# Designing a minibinder against a molybdopterin synthase subunit

Our target is the molybdopterin synthase sulfur carrier subunit from Aliicoccus persicus.

Target sequence: MKVLLFAGLKQKVGREFIDIPVEQSLEVSALRENIEEIAPTLNGEVYMVAVNENFVRADYRVQKEDTVALIPPVSGG

Starting minibinder: SLSSRELVLRFFDELLPIVTDEQKNYKIAFRTLKNQVKKASDEEKIKQQLTIKKIIEDFDKETKKKLNKVFKKYDKKLN

Predicted complex (target, then binder):
Amino acid sequence: MKVLLFAGLKQKVGREFIDIPVEQSLEVSALRENIEEIAPTLNGEVYMVAVNENFVRADYRVQKEDTVALIPPVSGG
Amino acid sequence: SLSSRELVLRFFDELLPIVTDEQKNYKIAFRTLKNQVKKASDEEKIKQQLTIKKIIEDFDKETKKKLNKVFKKYDKKLN
């Protein structure tokens, strides 16, 4: 599963995406743990998780074929 | 209010055509933020423009110029 990165997240990882091995599905909370294990520079970073162009919460179940993006949060407001 | 929401939606409608199909990952980001405007409170809608400004910095110089022109146009209108 490709997890898309933008802005400061992209810069911290140095990649446009991270490949996360997913057989079927997992919760967003588990996905965050896997992302931060593979890309430790994201530890402590705040970001929103978007699945199929909608922001989701930690208990949302992501499917292997879903489009996933990490969007940096609003700053300054 | 409806005015702020409509202006933010028009902002995305002007941004999206600037992003080519080769940069479709950025279309995903911008459409995600547009979808949030449709669902979010007015305060959240204004805040999303700051995130867009951060993402615009990922683009090449020429594309960034076009995107920033649209951003400045709508930033003035939204205050």
């Amino acid at each position: 599963m490709k997890v898309l990165l933008f802005a400061g997240l992209k810069q911290k990882v140095g990649r446009e995406f991270i490949d996360i091995p997913v057989e079927q599905s997992l919760e967003v909370s588990a996905l965050r743990e896997n992302i931060e294990e593979i890309a430790p520079t994201l530890n402590g970073e705040v970001y929103m998780v978007a699945v199929n162009e909608n922001f989701v919460r930690a208990d949302y179940r992501v499917q292997k074929e879903d489009t996933v993006a990490l969007i940096p949060p609003v700053s300054g407001g | 209010s409806l005015s702020s929401r409509e202006l933010v939606l028009r902002f995305f409608d002007e941004l999206l055509p600037i992003v080519t199909d080769e940069q479709k990952n950025y279309k995903i980001a911008f459409r995600t933020l547009k979808n949030q405007v449709k669902k979010a409170s007015d305060e959240e809608k204004i805040k999303q423009q700051l995130t867009i400004k951060k993402i615009i910095e990922d683009f090449d110089k020429e594309t960034k110029k076009k995107l920033n022109k649209v951003f400045k146009k709508y930033d003035k209108k939204l205050n």

Every structure and outcome here is a computed prediction, and nothing has been measured.

## Y26I

We begin in the binder's second helix with Y26I. The tyrosine rests against target F6 and hydrogen-bonds to target K10. The binder bearing Y26I is predicted to engage the target far less tightly than the starting sequence, which remains our working design.

Isoleucine still reaches F6, but it has no hydroxyl to offer K10. That bond, and perhaps the broad aromatic ring, seems to matter.

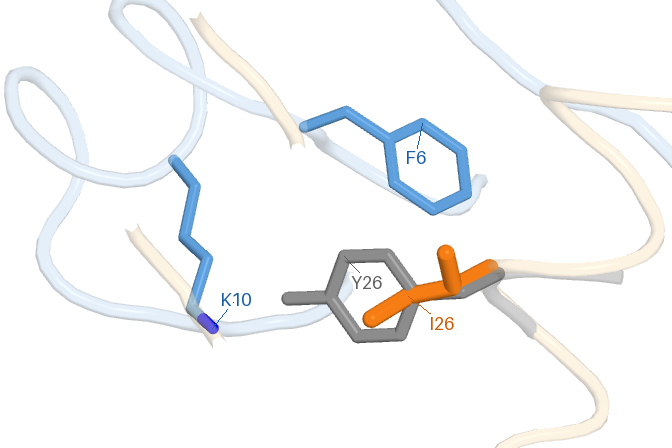
Y26I beside target F6 and K10, with the old side chain in gray, the new one in orange and target residues in blue. Here and below, any dashes link polar atoms that lie close in one sampled model; some don't hold up in repeat predictions, and the text doesn't count them.

## K54E

Over in the third helix, K54E reverses a charge. The lysine hydrogen-bonds to target S75 and the backbone of target P73. What this mutation does to predicted binding is leave it about as it is, so we keep the lysine.

Glutamate makes neither bond and only grazes target A7, P72 and P73. Apparently those bonds contribute little in this setting.

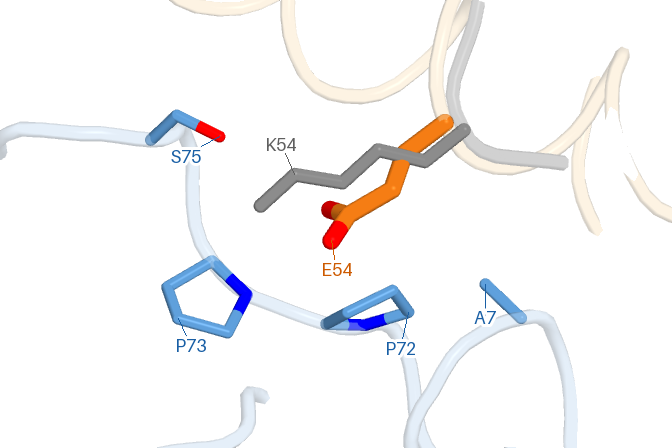
K54E near target A7, P72, P73 and S75.

## D58S

One turn along, D58S replaces an aspartate that hydrogen-bonds to the backbone of target A7. Modelling this candidate suggests poorer binding, and we set it aside.

Serine loses the bond and hardly meets A7. It is shorter and uncharged, so it probably makes a poor substitute for a carboxylate reaching toward the backbone.

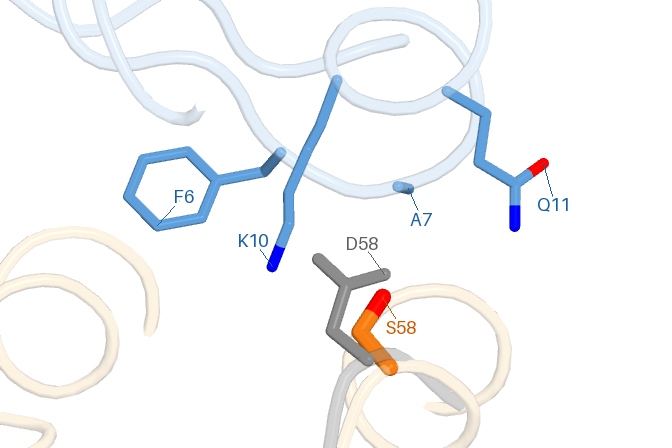
D58S with target F6, A7, K10 and Q11.

## D58N

D58N swaps that same aspartate, the partner of target A7, for a neutral amide of similar size. Against the working design, predicted binding is weaker, so aspartate stays.

Asparagine merely brushes target A7, K10 and Q11, without the backbone bond. Matching the size is evidently not enough, which points toward the charged carboxylate itself.

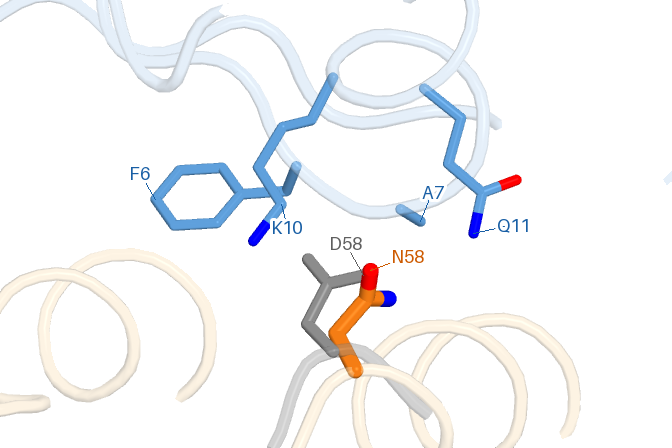
D58N with target F6, A7, K10 and Q11.

## N35H

Back in the second helix, N35H changes an asparagine that hydrogen-bonds to the backbone of target E53. This candidate's predicted affinity is similar to the working design's, and we leave the asparagine in place.

Histidine preserves the bond and also leans against E53. Both side chains can donate a hydrogen bond, which may be all this position needs.

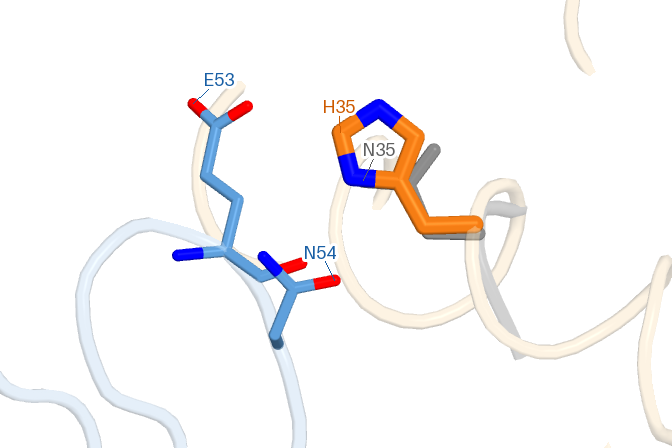
N35H beside target E53 and N54.

## N25D

N25D puts a negative charge early in the second helix, where asparagine lies against target L4 and F6. Applied to this binder, the mutation is predicted to be neutral, and it is not carried forward.

Aspartate touches the same two residues. Here, shape seems to count for more than charge.

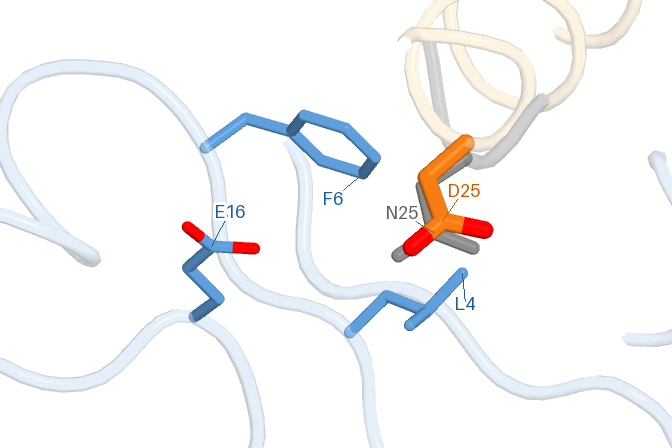
N25D near target L4, F6 and E16.

## D58L

Now D58L places a hydrophobic side chain where the third helix bonds to the backbone of target A7. The binder bearing it is expected to hold the target far less tightly than the working design does, so we drop it.

Leucine touches A7, but its side chain cannot hydrogen-bond. Elsewhere, binder L33 gains contact with target V74, while binder I28 and K47 lose target T67 and V74, respectively. The missing bond and a shifted fit may both contribute.

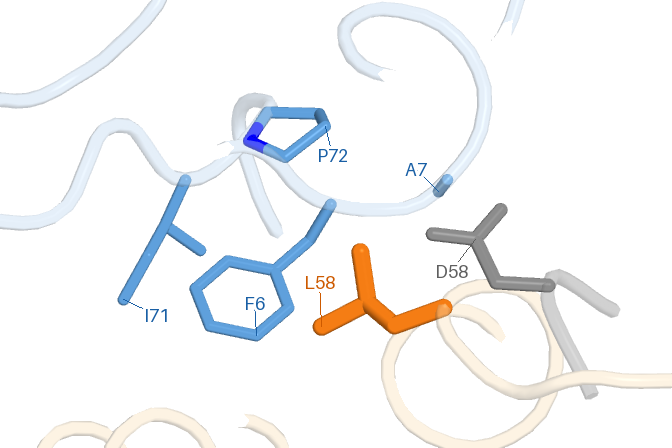
D58L with target F6, A7, I71 and P72, the old binder laid onto the new pose.

## I28V

I28V trims one carbon from a second-helix residue that sits against target T67. What it does to computed binding is strengthen it, and this candidate becomes the working design.

Valine keeps T67 and adds target L4. How does a smaller residue touch more? Plausibly, less bulk lets the helix settle more comfortably against the target's strands.

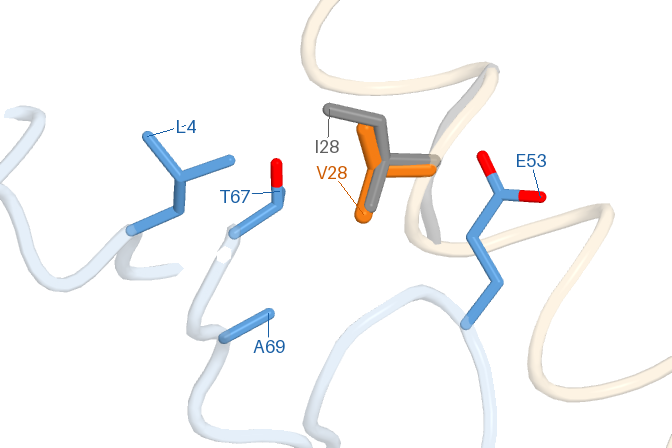
I28V among target L4, E53, T67 and A69.

## Q36I

With V28 in place, we come to Q36I, farther along the second helix, where glutamine lies against target F55. The calculation suggests poorer binding, so we keep glutamine.

Isoleucine still meets F55, but binder L33 loses that ring, and binder T32 loses target I71. A side chain branched close to the backbone may disturb its neighbors' fit where flexible glutamine does not.

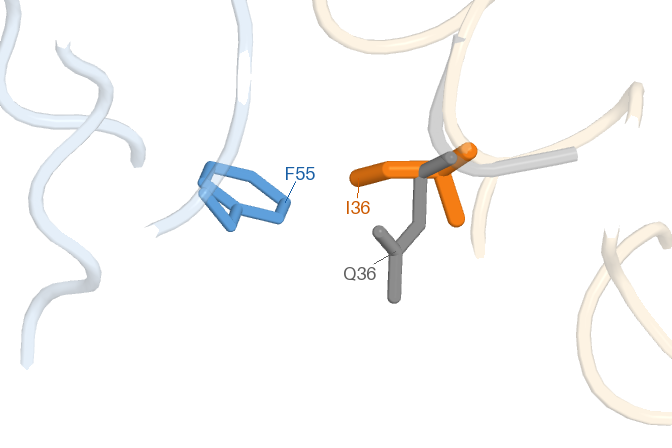
Q36I beside target F55.

## A29T

A29T enlarges a small second-helix residue tucked against target F6. Compared with the working design, predicted binding is far weaker, and alanine stays.

Threonine touches both F6 and target I71, while binder K54 loses its bond to the backbone of target P73. The likely trouble is crowding: a snug hydrophobic spot may have little room for an extra methyl and a hydroxyl.

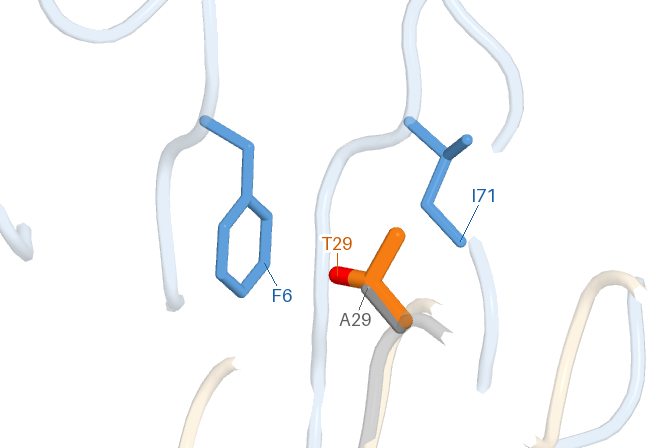
A29T with target F6 and I71.

## K47I

K47I takes us to a binder loop, where lysine contacts target V74. This candidate's modelled affinity is lower than the working design's, so we pass over it.

Isoleucine contacts V74 too, and a hydrophobic partner for valine sounds reasonable. The contacts do not explain this result.

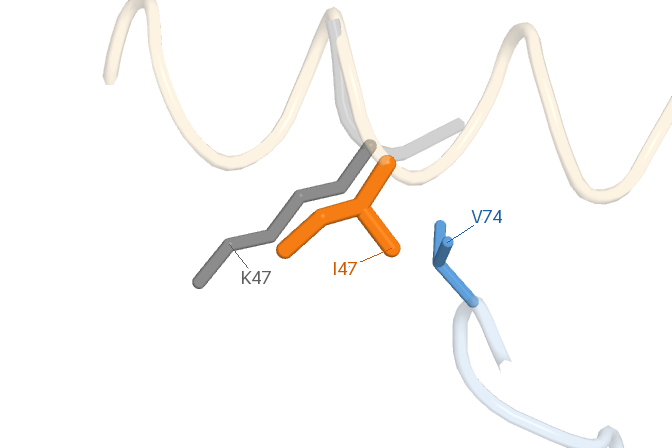
K47I beside target V74.

## L33F

L33F brings an aromatic ring into the second helix, where leucine meets target F55. In this binder, the mutation is predicted to be detrimental, and we retain leucine.

Phenylalanine keeps F55 and reaches target I71, and binder T51 picks up target P72. But binder T32 loses I71, and two hydrogen bonds disappear: binder K39 to target N54, and binder K54 to the backbone of target P73. The larger ring seems to gain its contact at the expense of the surrounding fit.

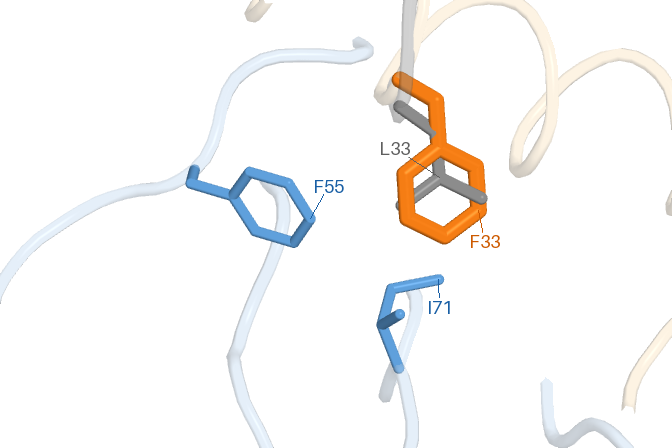
L33F with target F55 and I71.

## I55Y

In the third helix, I55Y enlarges a residue that only skims target F6, A7 and I71. The binder bearing it is predicted to engage the target less tightly, so the working design stands.

Tyrosine contacts target F6, A7, P72 and V74 and bonds to the backbone of P73. Binder N25 gains bonds to the target backbone at L5 and E16, and binder D58 gains one to target Q11. Yet binder N25, Y26 and V28 lose their respective links to target F6, K10 and T67. Accommodating the ring may cost more than the new contacts repay.

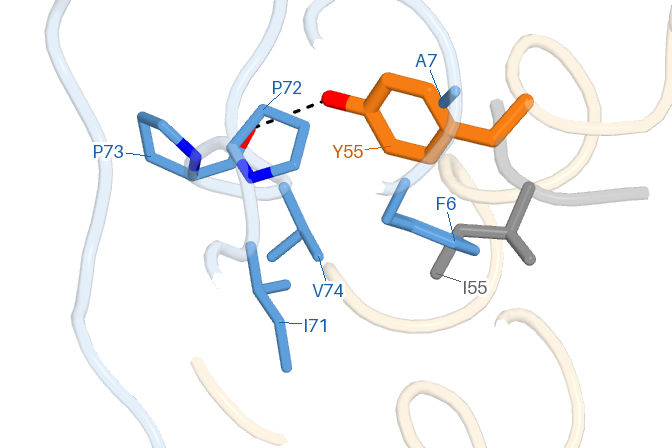
I55Y among target F6, A7, I71, P72, P73 and V74.

## D58L alongside V28

D58L returns, now in the design carrying V28, and again replaces the aspartate bonded to the backbone of target A7. Its predicted effect on binding is to weaken it greatly, and we keep aspartate.

Leucine again touches A7 without the bond. Binder N25 gains a backbone bond to target L5 but leaves target F6, binder Y26 loses its bond to target K10, and binder V28 leaves target T67. The aspartate may help position the whole interface.

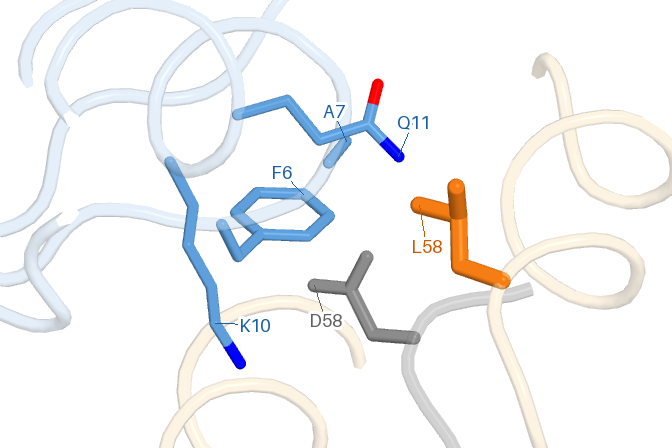
D58L with target F6, A7, K10 and Q11.

## I55L

I55L keeps the size but moves the branch of the third-helix residue lying just at the edge of target F6, A7 and I71. Modelling suggests poorer binding, so isoleucine remains.

Leucine makes firmer contact with F6, which does not explain the decline. Since tyrosine also fares worse, isoleucine's particular shape may suit this position.

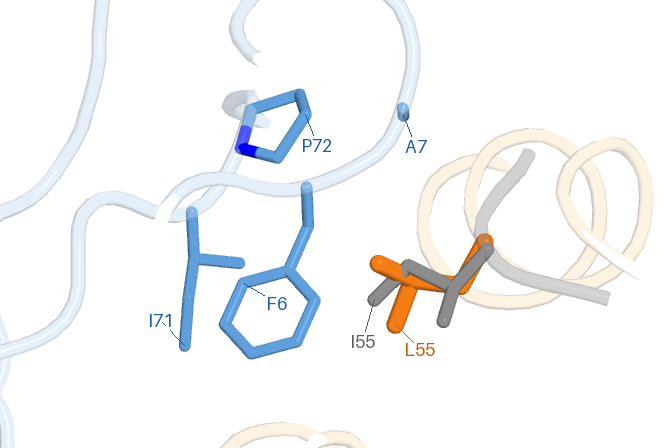
I55L near target F6, A7, I71 and P72.

## N25V

N25V offers a hydrophobic side chain where the second helix's asparagine touches target L4 and F6. Next to the working design, this candidate is predicted to bind more weakly, and we discard it.

Valine loses L4 and scarcely reaches F6. Recall that aspartate keeps both, so the reach and flat end it shares with asparagine probably matter more than hydrophobicity.

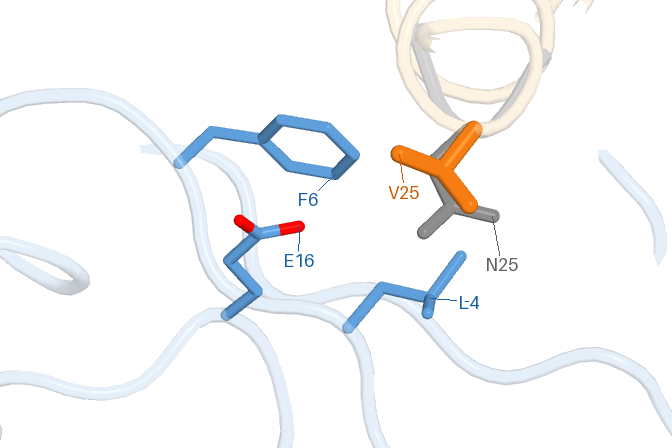
N25V near target L4, F6 and E16.

## F12I

F12I changes a residue in the binder's first helix that has no lasting contact with the target. Applied here, the mutation is predicted to be highly beneficial for binding, and it joins I28V in the working design.

Isoleucine makes no consistent target contact either, and binder K47 and L50 both let go of target V74. These contacts do not explain the gain. Perhaps the binder's helices fit together differently, but that is conjecture.

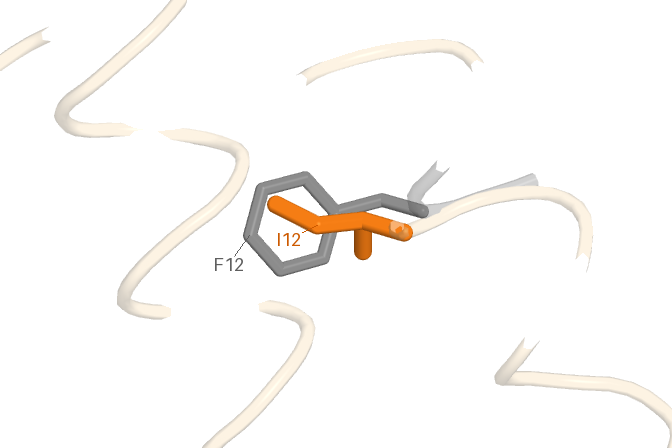
F12I, with no target residue close enough to be drawn.

## K54E alongside I12 and V28

We revisit K54E in this new setting, where the third-helix lysine only brushes target A7, P73, V74, S75 and G76. The binder bearing glutamate is predicted to engage the target less tightly than the working design does, so lysine stays.

Glutamate grazes target A7, P72 and P73, just as it does in the earlier, neutral candidate. These light contacts offer no clear reason for the difference, but the mutation's effect appears to depend on the rest of the binder.

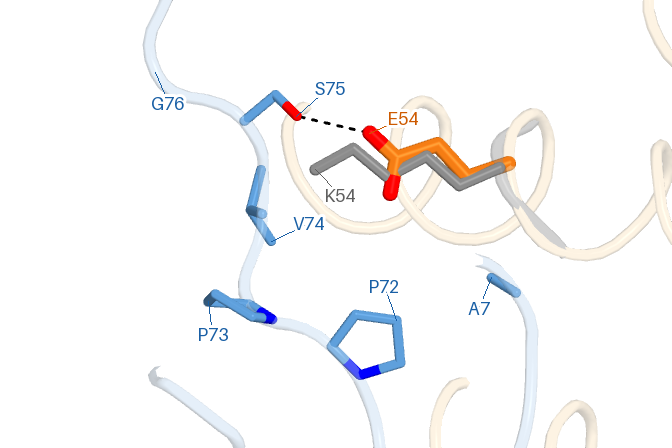
K54E near target A7, P72, P73, V74, S75 and G76.

## The design with F12I and I28V

Our best design overall carries F12I and I28V. It is predicted to bind far better than the start, and its interface is modelled with confidence.

Final sequence: SLSSRELVLRFIDELLPIVTDEQKNYKVAFRTLKNQVKKASDEEKIKQQLTIKKIIEDFDKETKKKLNKVFKKYDKKLN

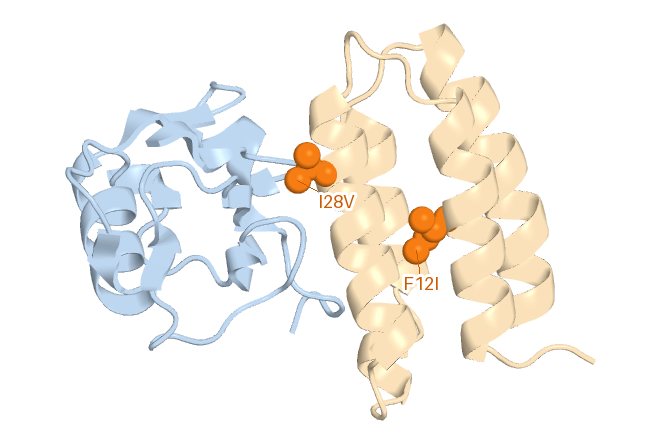
The whole final complex, with the target in pale blue, the binder in pale orange and the side chains changed by F12I and I28V as orange spheres.

So what does this target want? The predictions favor a binder whose second helix covers target L4, F6, F55 and I71 with closely fitted side chains. On the binder, that means asparagine or aspartate at 25, tyrosine at 26 to reach target F6 and K10, compact valine at 28 and small alanine at 29. Leucine at 33 and glutamine at 36 suit target F55, while asparagine or histidine at 35 bonds to the backbone of target E53.

Binder R31 forms a salt bridge with target E53, binder T32 nestles among target A50, E53, N54, F55 and I71, and binder E44 bonds to target S75, although no candidate tests these positions.

Beyond the second helix, the predictions favor a binder with aspartate at 58 for the backbone of target A7, lysines at 47 and 54, and isoleucine at both 55 and, away from the interface, 12. They argue against giving up the hydrogen bonds of binder Y26 and D58, adding bulk at 29, 33 or 55, and placing branched hydrophobic residues at 25, 36 or 47.